Interviewer: One arginine on the target is met by a hydrogen bond, a salt bridge and a methionine from the binder, all at once. What surrounds it?

Designer: Mostly β-strands, offering nonpolar side chains with acidic residues around them. The target is a bacterial SnoaL-like domain-containing protein, and the binder is a three-helix minibinder of 63 residues. Every structure and outcome here is a model's prediction, plausible but untested by experiment.

Interviewer: The target sequence is: MTALDVVRAHYAASDRGDLDGMLAPLAPDASWTEAAGSTYGGTYVGRDAIVANVFQRIGADWASFGVSVAELLDAGDTVVALGSYTGVHRATGKGMTARFTHIWRVADGRVTSFEQVADTALIVGAES

The starting binder is: VTEAQRRMLREMFAGMSREELRQIVRILGAYLAANEGSDMSEEMRAFLQAMLRLAYEEYQRQQ

Predicted starting complex, target first:
Amino acid sequence: MTALDVVRAHYAASDRGDLDGMLAPLAPDASWTEAAGSTYGGTYVGRDAIVANVFQRIGADWASFGVSVAELLDAGDTVVALGSYTGVHRATGKGMTARFTHIWRVADGRVTSFEQVADTALIVGAES
Amino acid sequence: VTEAQRRMLREMFAGMSREELRQIVRILGAYLAANEGSDMSEEMRAFLQAMLRLAYEEYQRQQ
Repeated sequence: MTALDVVRAHYAASDRGDLDGMLAPLAPDASWTEAAGSTYGGTYVGRDAIVANVFQRIGADWASFGVSVAELLDAGDTVVALGSYTGVHRATGKGMTARFTHIWRVADGRVTSFEQVADTALIVGAES
Repeated sequence: VTEAQRRMLREMFAGMSREELRQIVRILGAYLAANEGSDMSEEMRAFLQAMLRLAYEEYQRQQ
């Protein structure tokens, strides 16, 4: 299973709202870095920490939150995704569209790290 | 674009073949062109432009 296939499986699970499917590609000790300017900024290690600090918080804060991938760049064990987040914040009712670049590293058929650059000002701007 | 981000990009591209680098340059170039005049933030545009430049530099170095 290529790194590209592994990353595609994550995004496919994300498209159907399948949290278990989104986590399945991750190695047990995967590191997940949210963009520093965001509310969720930081590096979280392991599935439990990633769920608690990223996915559960997004689910609680946003009435909708989607990931749209425009390009996947195959760099062997590294995959770069170019795309946009979309969402409507629960507390404010404000919508946003914010571009991201995701960088995935894969070893032994499992994601070992995720990091990103995102237009965090647009995301944060919808929160208040 | 931070120096840490530039270092990460250089490391990533150094591990790629010339053909992969050529495809990266083509795809990033087309993506930036498609988003000319869009609401893409200045910070995101600068990051993608740096990525394109560093990929092209590595492509040239491998020649």

That arginine is the target's Arg99. The first trial puts leucine in place of the binder's Met12, which rests against the target's Thr78 and Val80. What happens?

Designer: Predicted binding is essentially unchanged, so the starting design stays. Leucine keeps Thr78 but loses Val80, suggesting that this particular contact is dispensable.

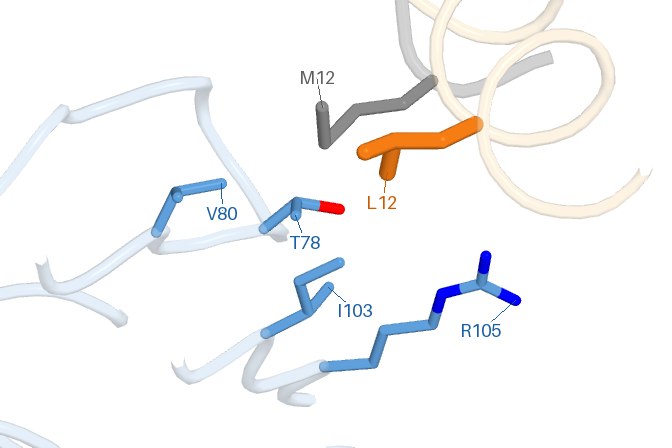
Leucine (orange) in place of the binder's Met12 (gray), with the target's Thr78, Val80, Ile103 and Arg105 in blue. In every panel, a dashed line is a polar contact in that particular model; a bond that most other predictions lack is treated as absent in the text.

Interviewer: What about phenylalanine in place of Leu28, which touches the target's Leu73 from the second helix?

Designer: That underperforms in silico. The model cannot settle on a placement for the binder, so new contacts are unknown. The ring may be too bulky here.

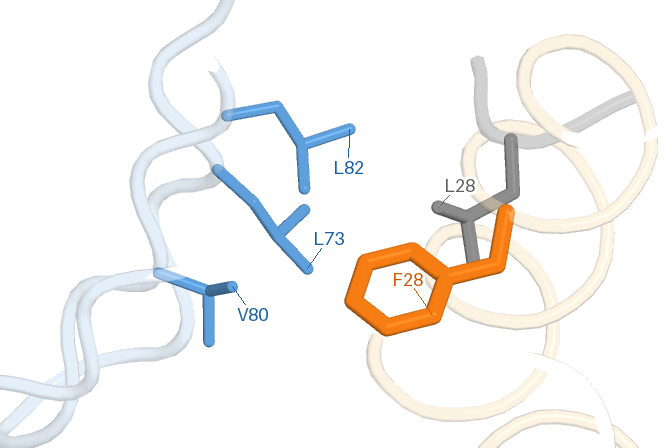
Phenylalanine in place of Leu28, near the target's Leu73, Val80 and Leu82.

Interviewer: On the same helix, take tyrosine in place of Ile27 and methionine in place of Tyr31. Ile27 meets the target's Glu71 and Leu73, and Tyr31 its Leu82.

Designer: Computed binding goes down, and the binder's position becomes uncertain. Either mutation could be responsible.

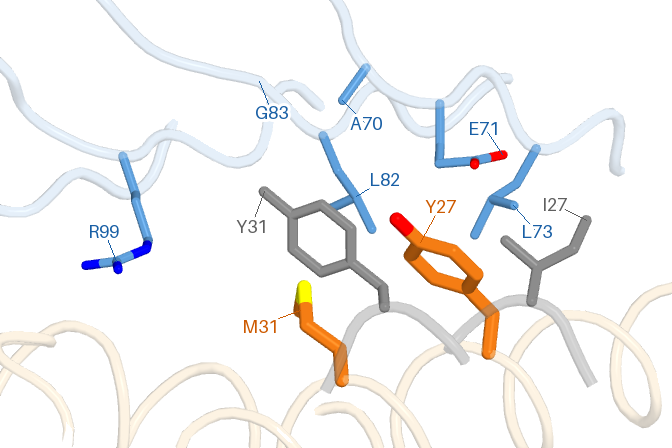
Tyrosine in place of Ile27 and methionine in place of Tyr31, near the target's Glu71, Leu73, Leu82 and Arg99.

Interviewer: And alanine in place of Glu20, with asparagine in place of Ser41? Glu20 grazes the target's Gly76, while Ser41, in a loop, hydrogen-bonds to its Asp119.

Designer: Predicted binding is weaker, with no reliable docking. Disturbing the serine's hydrogen bond could matter, but the two effects cannot be separated.

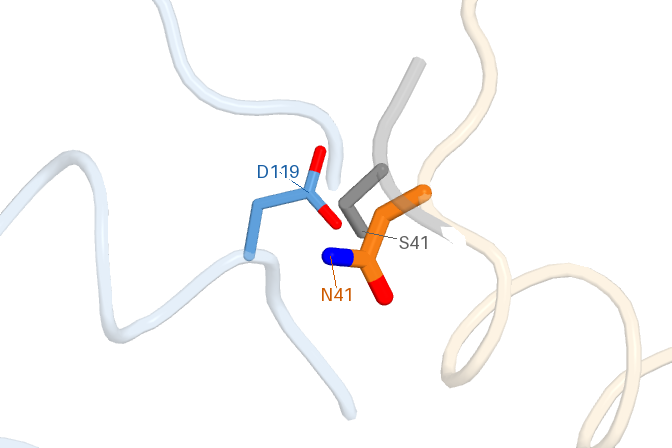
Asparagine in place of Ser41, beside the target's Asp119.

Interviewer: Suppose we have isoleucine in place of Met12 and histidine in place of Ser41, the residues touching the target's Thr78 and Val80, and its Asp119, respectively.

Designer: The pair underperforms in silico, and the modelled arrangement is doubtful. Isoleucine's branching near the backbone might fit poorly, or histidine might be too large for the serine's spot.

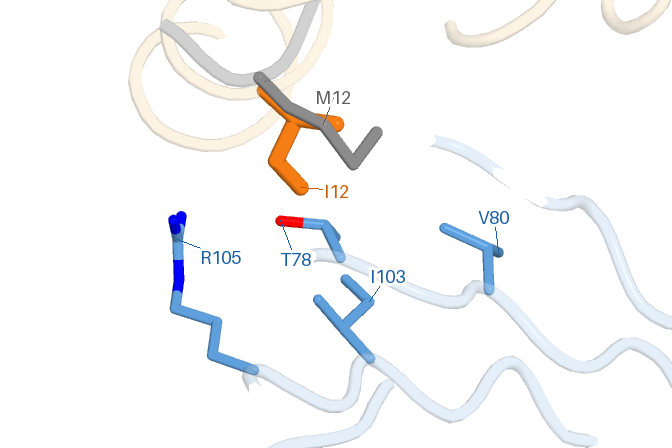
Isoleucine in place of Met12, near the target's Thr78, Val80, Ile103 and Arg105.

Interviewer: How does arginine in place of Ile27 fare? The isoleucine lies against the target's Glu71 and Leu73.

Designer: Computed binding goes up sharply, making this the best design so far. Arginine forms a salt bridge with Glu71, hydrogen-bonds to the backbone of the target's Leu72 and still touches Leu73. Its long stem probably preserves the nonpolar contact while its charged tip finds partners that isoleucine cannot use.

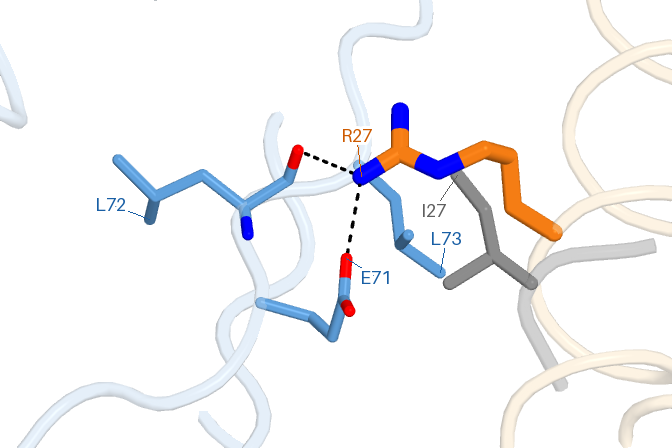
Arginine in place of Ile27, with the target's Glu71, Leu72 and Leu73.

Interviewer: With Arg27 carried forward, consider leucine in place of Met51. That third-helix methionine now touches the target's Val80.

Designer: Predicted binding is much weaker. Leucine makes no lasting contact with the target, and the binder's Tyr31 loses its contact with the target's Glu71. Methionine's longer, flexible chain seems necessary to reach Val80.

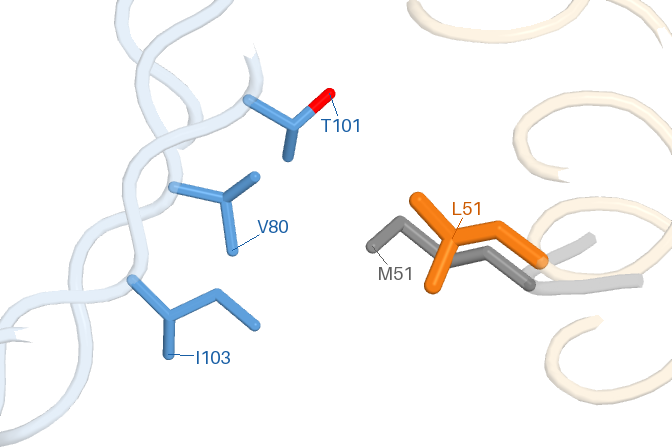
Leucine in place of Met51, near the target's Val80, Thr101 and Ile103.

Interviewer: One turn earlier, Phe47 sits against the target's Thr101 and Val117. What does leucine in place of Phe47 do?

Designer: It underperforms in silico by a wide margin. Leucine touches the same two residues, so the partners alone don't explain it. Perhaps the broad ring covers them more fully or supports the binder's own core.

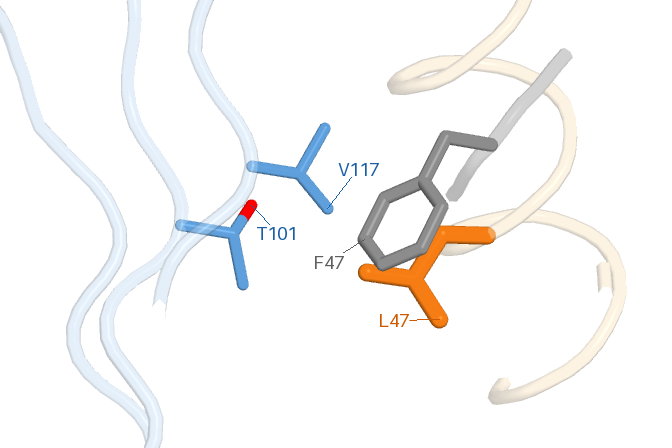
Leucine in place of Phe47, with the target's Thr101 and Val117.

Interviewer: In the loop, take glutamate in place of Ser38 and asparagine in place of Asp39. Ser38 brushes the target's Arg99, and Asp39 forms the salt bridge with it.

Designer: Computed binding drops. Glu38 finds no stable partner, Asn39 offers Arg99 a backbone hydrogen bond instead of the salt bridge, and the binder's Met51 loses the target's Val80. The missing charge pair is a plausible cause, though this trial doesn't isolate it.

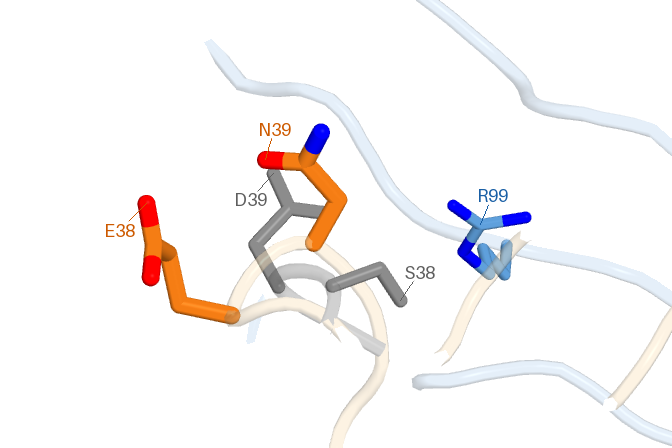
Glutamate in place of Ser38 and asparagine in place of Asp39, beside the target's Arg99.

Interviewer: What about serine in place of Glu20 and isoleucine in place of Ser41? In the best design so far, Glu20 touches the target's Ala75 and hydrogen-bonds to its Gly76 backbone, while Ser41 bonds to Asp119.

Designer: Predicted binding is far weaker. Ser20 falls out of steady contact, and Ile41 leans on Asp119 without a hydrogen bond. The binder's Met12 and Phe47 gain the target's Ala75 and Ile103, respectively, but that apparently cannot offset the lost polar interactions.

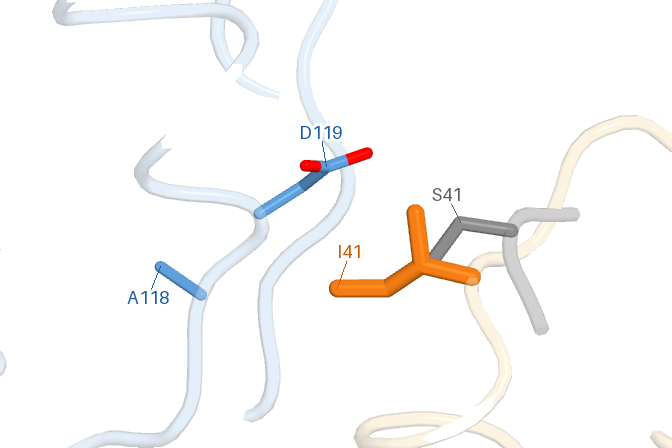
Isoleucine in place of Ser41, near the target's Ala118 and Asp119.

Interviewer: In the first helix, Gln5 only skims the target's Val117. How about tyrosine in place of Gln5?

Designer: It underperforms in silico, even though tyrosine settles against Val117 and hydrogen-bonds to the backbone of the target's Gln116. The added contacts don't account for the result.

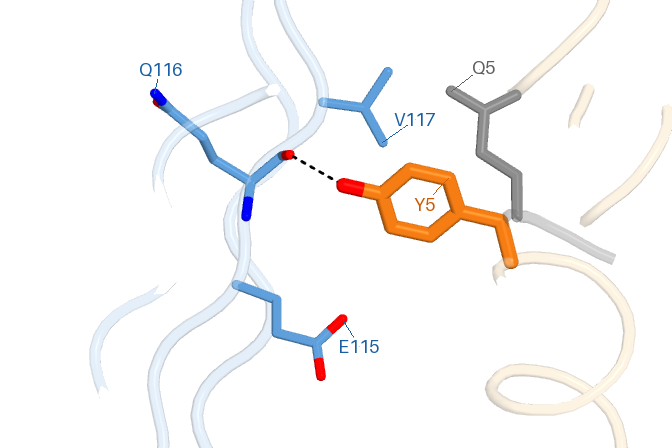
Tyrosine in place of Gln5, with the target's Glu115, Gln116 and Val117.

Interviewer: And isoleucine in place of Met51, the residue reaching the target's Val80?

Designer: Computed binding goes down steeply, and the model no longer places the binder with confidence. Like leucine, isoleucine is shorter and branched, so nonpolar character alone appears insufficient here.

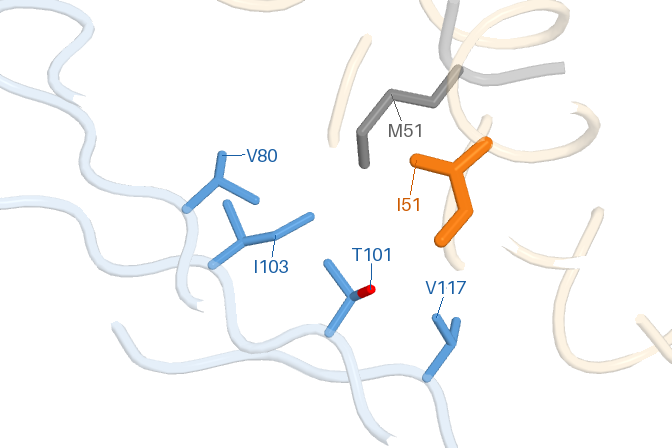
Isoleucine in place of Met51, near the target's Val80, Thr101, Ile103 and Val117.

Interviewer: The binder's Tyr31 now touches the target's Glu71 and Leu82 and hydrogen-bonds to its Arg99. What comes of arginine in place of Tyr31?

Designer: Much weaker predicted binding, and no trustworthy picture of the complex. The mutation removes a ring suited to Leu82 and may put a positive charge uncomfortably close to both Arg99 and the binder's Arg27.

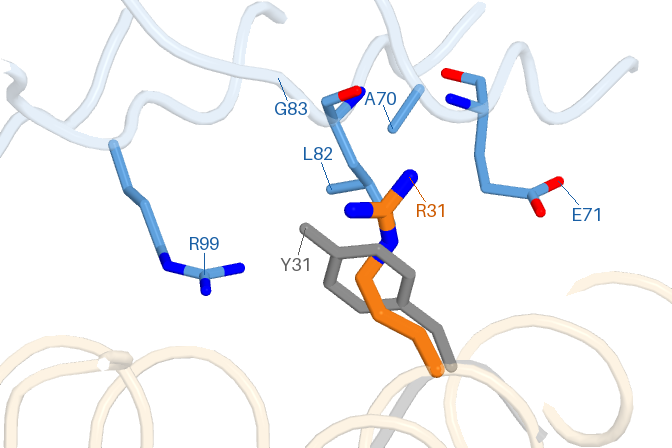
Arginine in place of Tyr31, laid onto the earlier design's pose, near the target's Glu71, Leu82 and Arg99.

Interviewer: Consider leucine in place of Glu20, which contacts the target's Ala75 and the backbone of Gly76.

Designer: This heavily underperforms in silico. Leucine keeps Ala75 but cannot make the hydrogen bond. The position seems to favor a side chain with a polar tip that reaches the target.

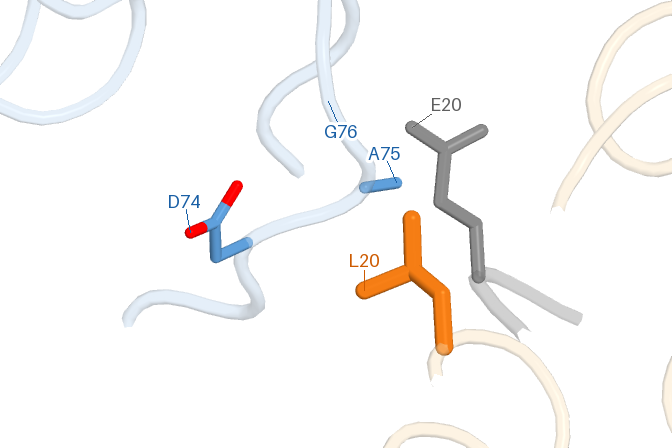
Leucine in place of Glu20, with the target's Asp74, Ala75 and Gly76.

Interviewer: What about isoleucine in place of Leu28 together with leucine in place of Phe47? Leu28 now just brushes the target's Leu82, and Phe47 covers its Thr101 and Val117.

Designer: Computed binding falls a long way, and the docking is uncertain. Leu47 alone already carries a large penalty, so this says little about Ile28.

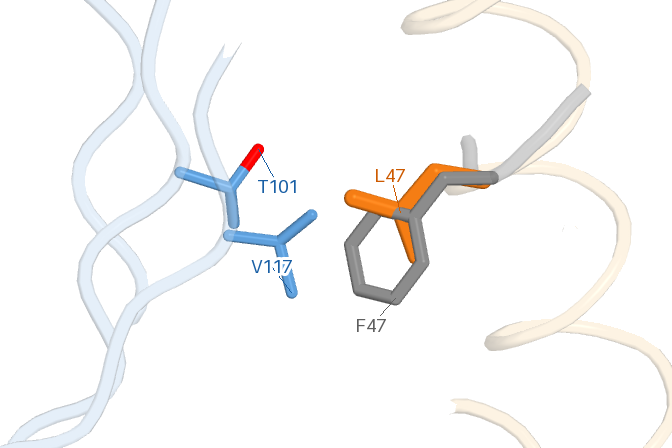
Leucine in place of Phe47, near the target's Thr101 and Val117.

Interviewer: Take arginine in place of Glu20 and glutamate in place of Ala50. Glu20 has its contacts with the target's Ala75 and Gly76, while Ala50 has no consistent partner.

Designer: Predicted binding is stronger, and both mutations join the best design so far. Arg20 lies along the target's Asp74 and Ala75, forming a salt bridge with Asp74, while Glu50 makes no lasting target contact. The binder's Met12 gains Ala75 and its Leu48 gains Thr101, though its Ile24 loses Leu73 and its Tyr31 loses Glu71. The new charge pair is a tempting explanation, but neither mutation appears alone.

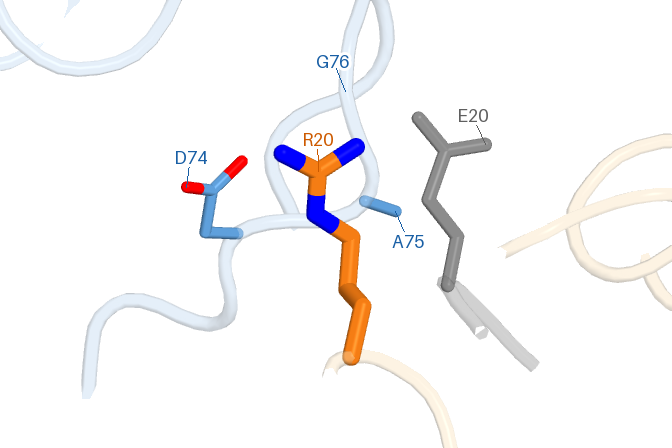
Arginine in place of Glu20, with the target's Asp74, Ala75 and Gly76.

Interviewer: That leaves the binder's Ile24 touching only the target's Ala75. What about phenylalanine in place of Ile24?

Designer: It outperforms the best design so far in silico and is carried forward. The ring spans the target's Leu73, Ala75 and Val80, probably filling space that isoleucine leaves open. Nearby, the binder's Arg20, Leu28 and Tyr31 pick up Gly76, Leu73 and Glu71, respectively.

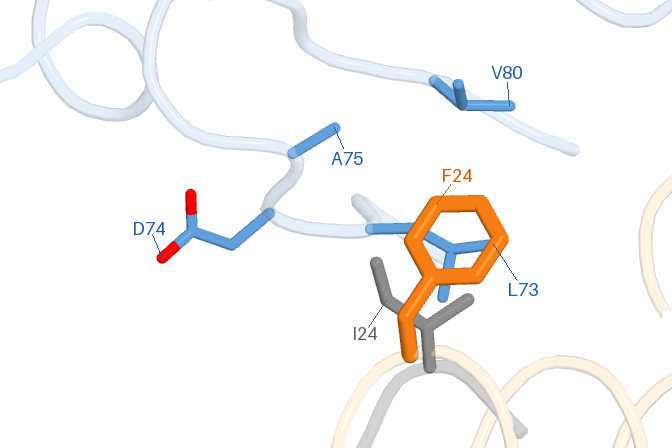
Phenylalanine in place of Ile24, with the target's Leu73, Asp74, Ala75 and Val80.

Interviewer: And isoleucine in place of Met8, with phenylalanine in place of Leu48? Met8 touches the target's Ile103, and Leu48 its Thr101.

Designer: Computed binding goes down substantially. Ile8 leaves Ile103 and only grazes the target's Arg105 and Glu115, Phe48 switches to its Leu82, and the binder's Met44 gains Asp119. Both original contacts disappear, and either loss might be the cause.

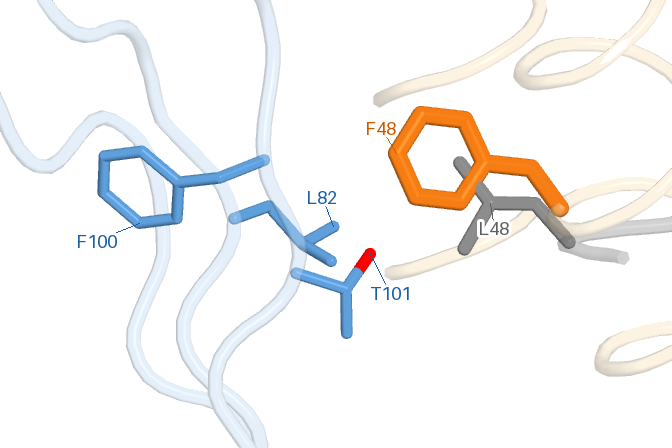
Phenylalanine in place of Leu48, near the target's Leu82, Phe100 and Thr101.

Interviewer: Which design comes out best overall?

Designer: The one with arginine in place of Glu20, phenylalanine in place of Ile24, arginine in place of Ile27 and glutamate in place of Ala50. Its predicted binding is far stronger than the starting design's, and its interface is modelled with confidence.

Its sequence is: VTEAQRRMLREMFAGMSRERLRQFVRRLGAYLAANEGSDMSEEMRAFLQEMLRLAYEEYQRQQ

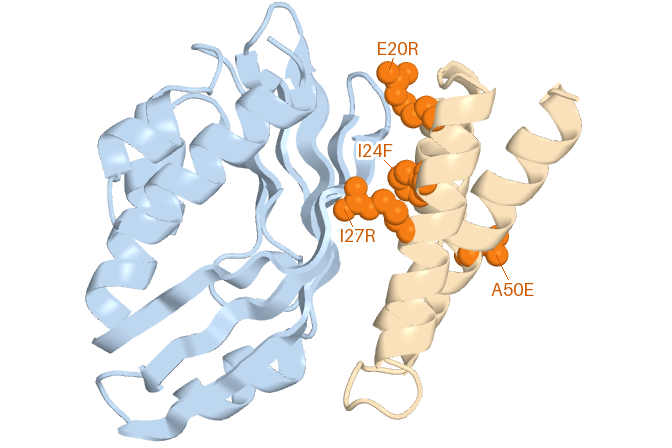
The whole final complex, with the target pale blue, the binder pale orange and the side chains that differ from the start as orange spheres.

Interviewer: So what does this target want from a binder?

Designer: The predictions favor close nonpolar coverage of its strands. That means an aromatic ring at binder position 24 over Leu73, Ala75 and Val80, another at 47 over Thr101 and Val117, and a long methionine at 51 reaching Val80. Tyrosine at 31 suits Leu82 and Glu71. The binder's Met8, Met44 and Leu48 complete the coverage, although their individual worth is untested.

Around that patch, the predictions favor matched polar partners, most clearly arginine at 27 for the target's Glu71, and probably arginine at 20 for its Asp74. They also lean toward keeping the binder's Asp39 opposite Arg99 and its Ser41 opposite Asp119, though those only change in paired mutations.

What they disfavor is a shorter, branched side chain at 51, leucine at 47 or 20, arginine at 31, and added rings at 5 or 28. Charge and bulk appear to help only where the target offers a matching partner or room to fill.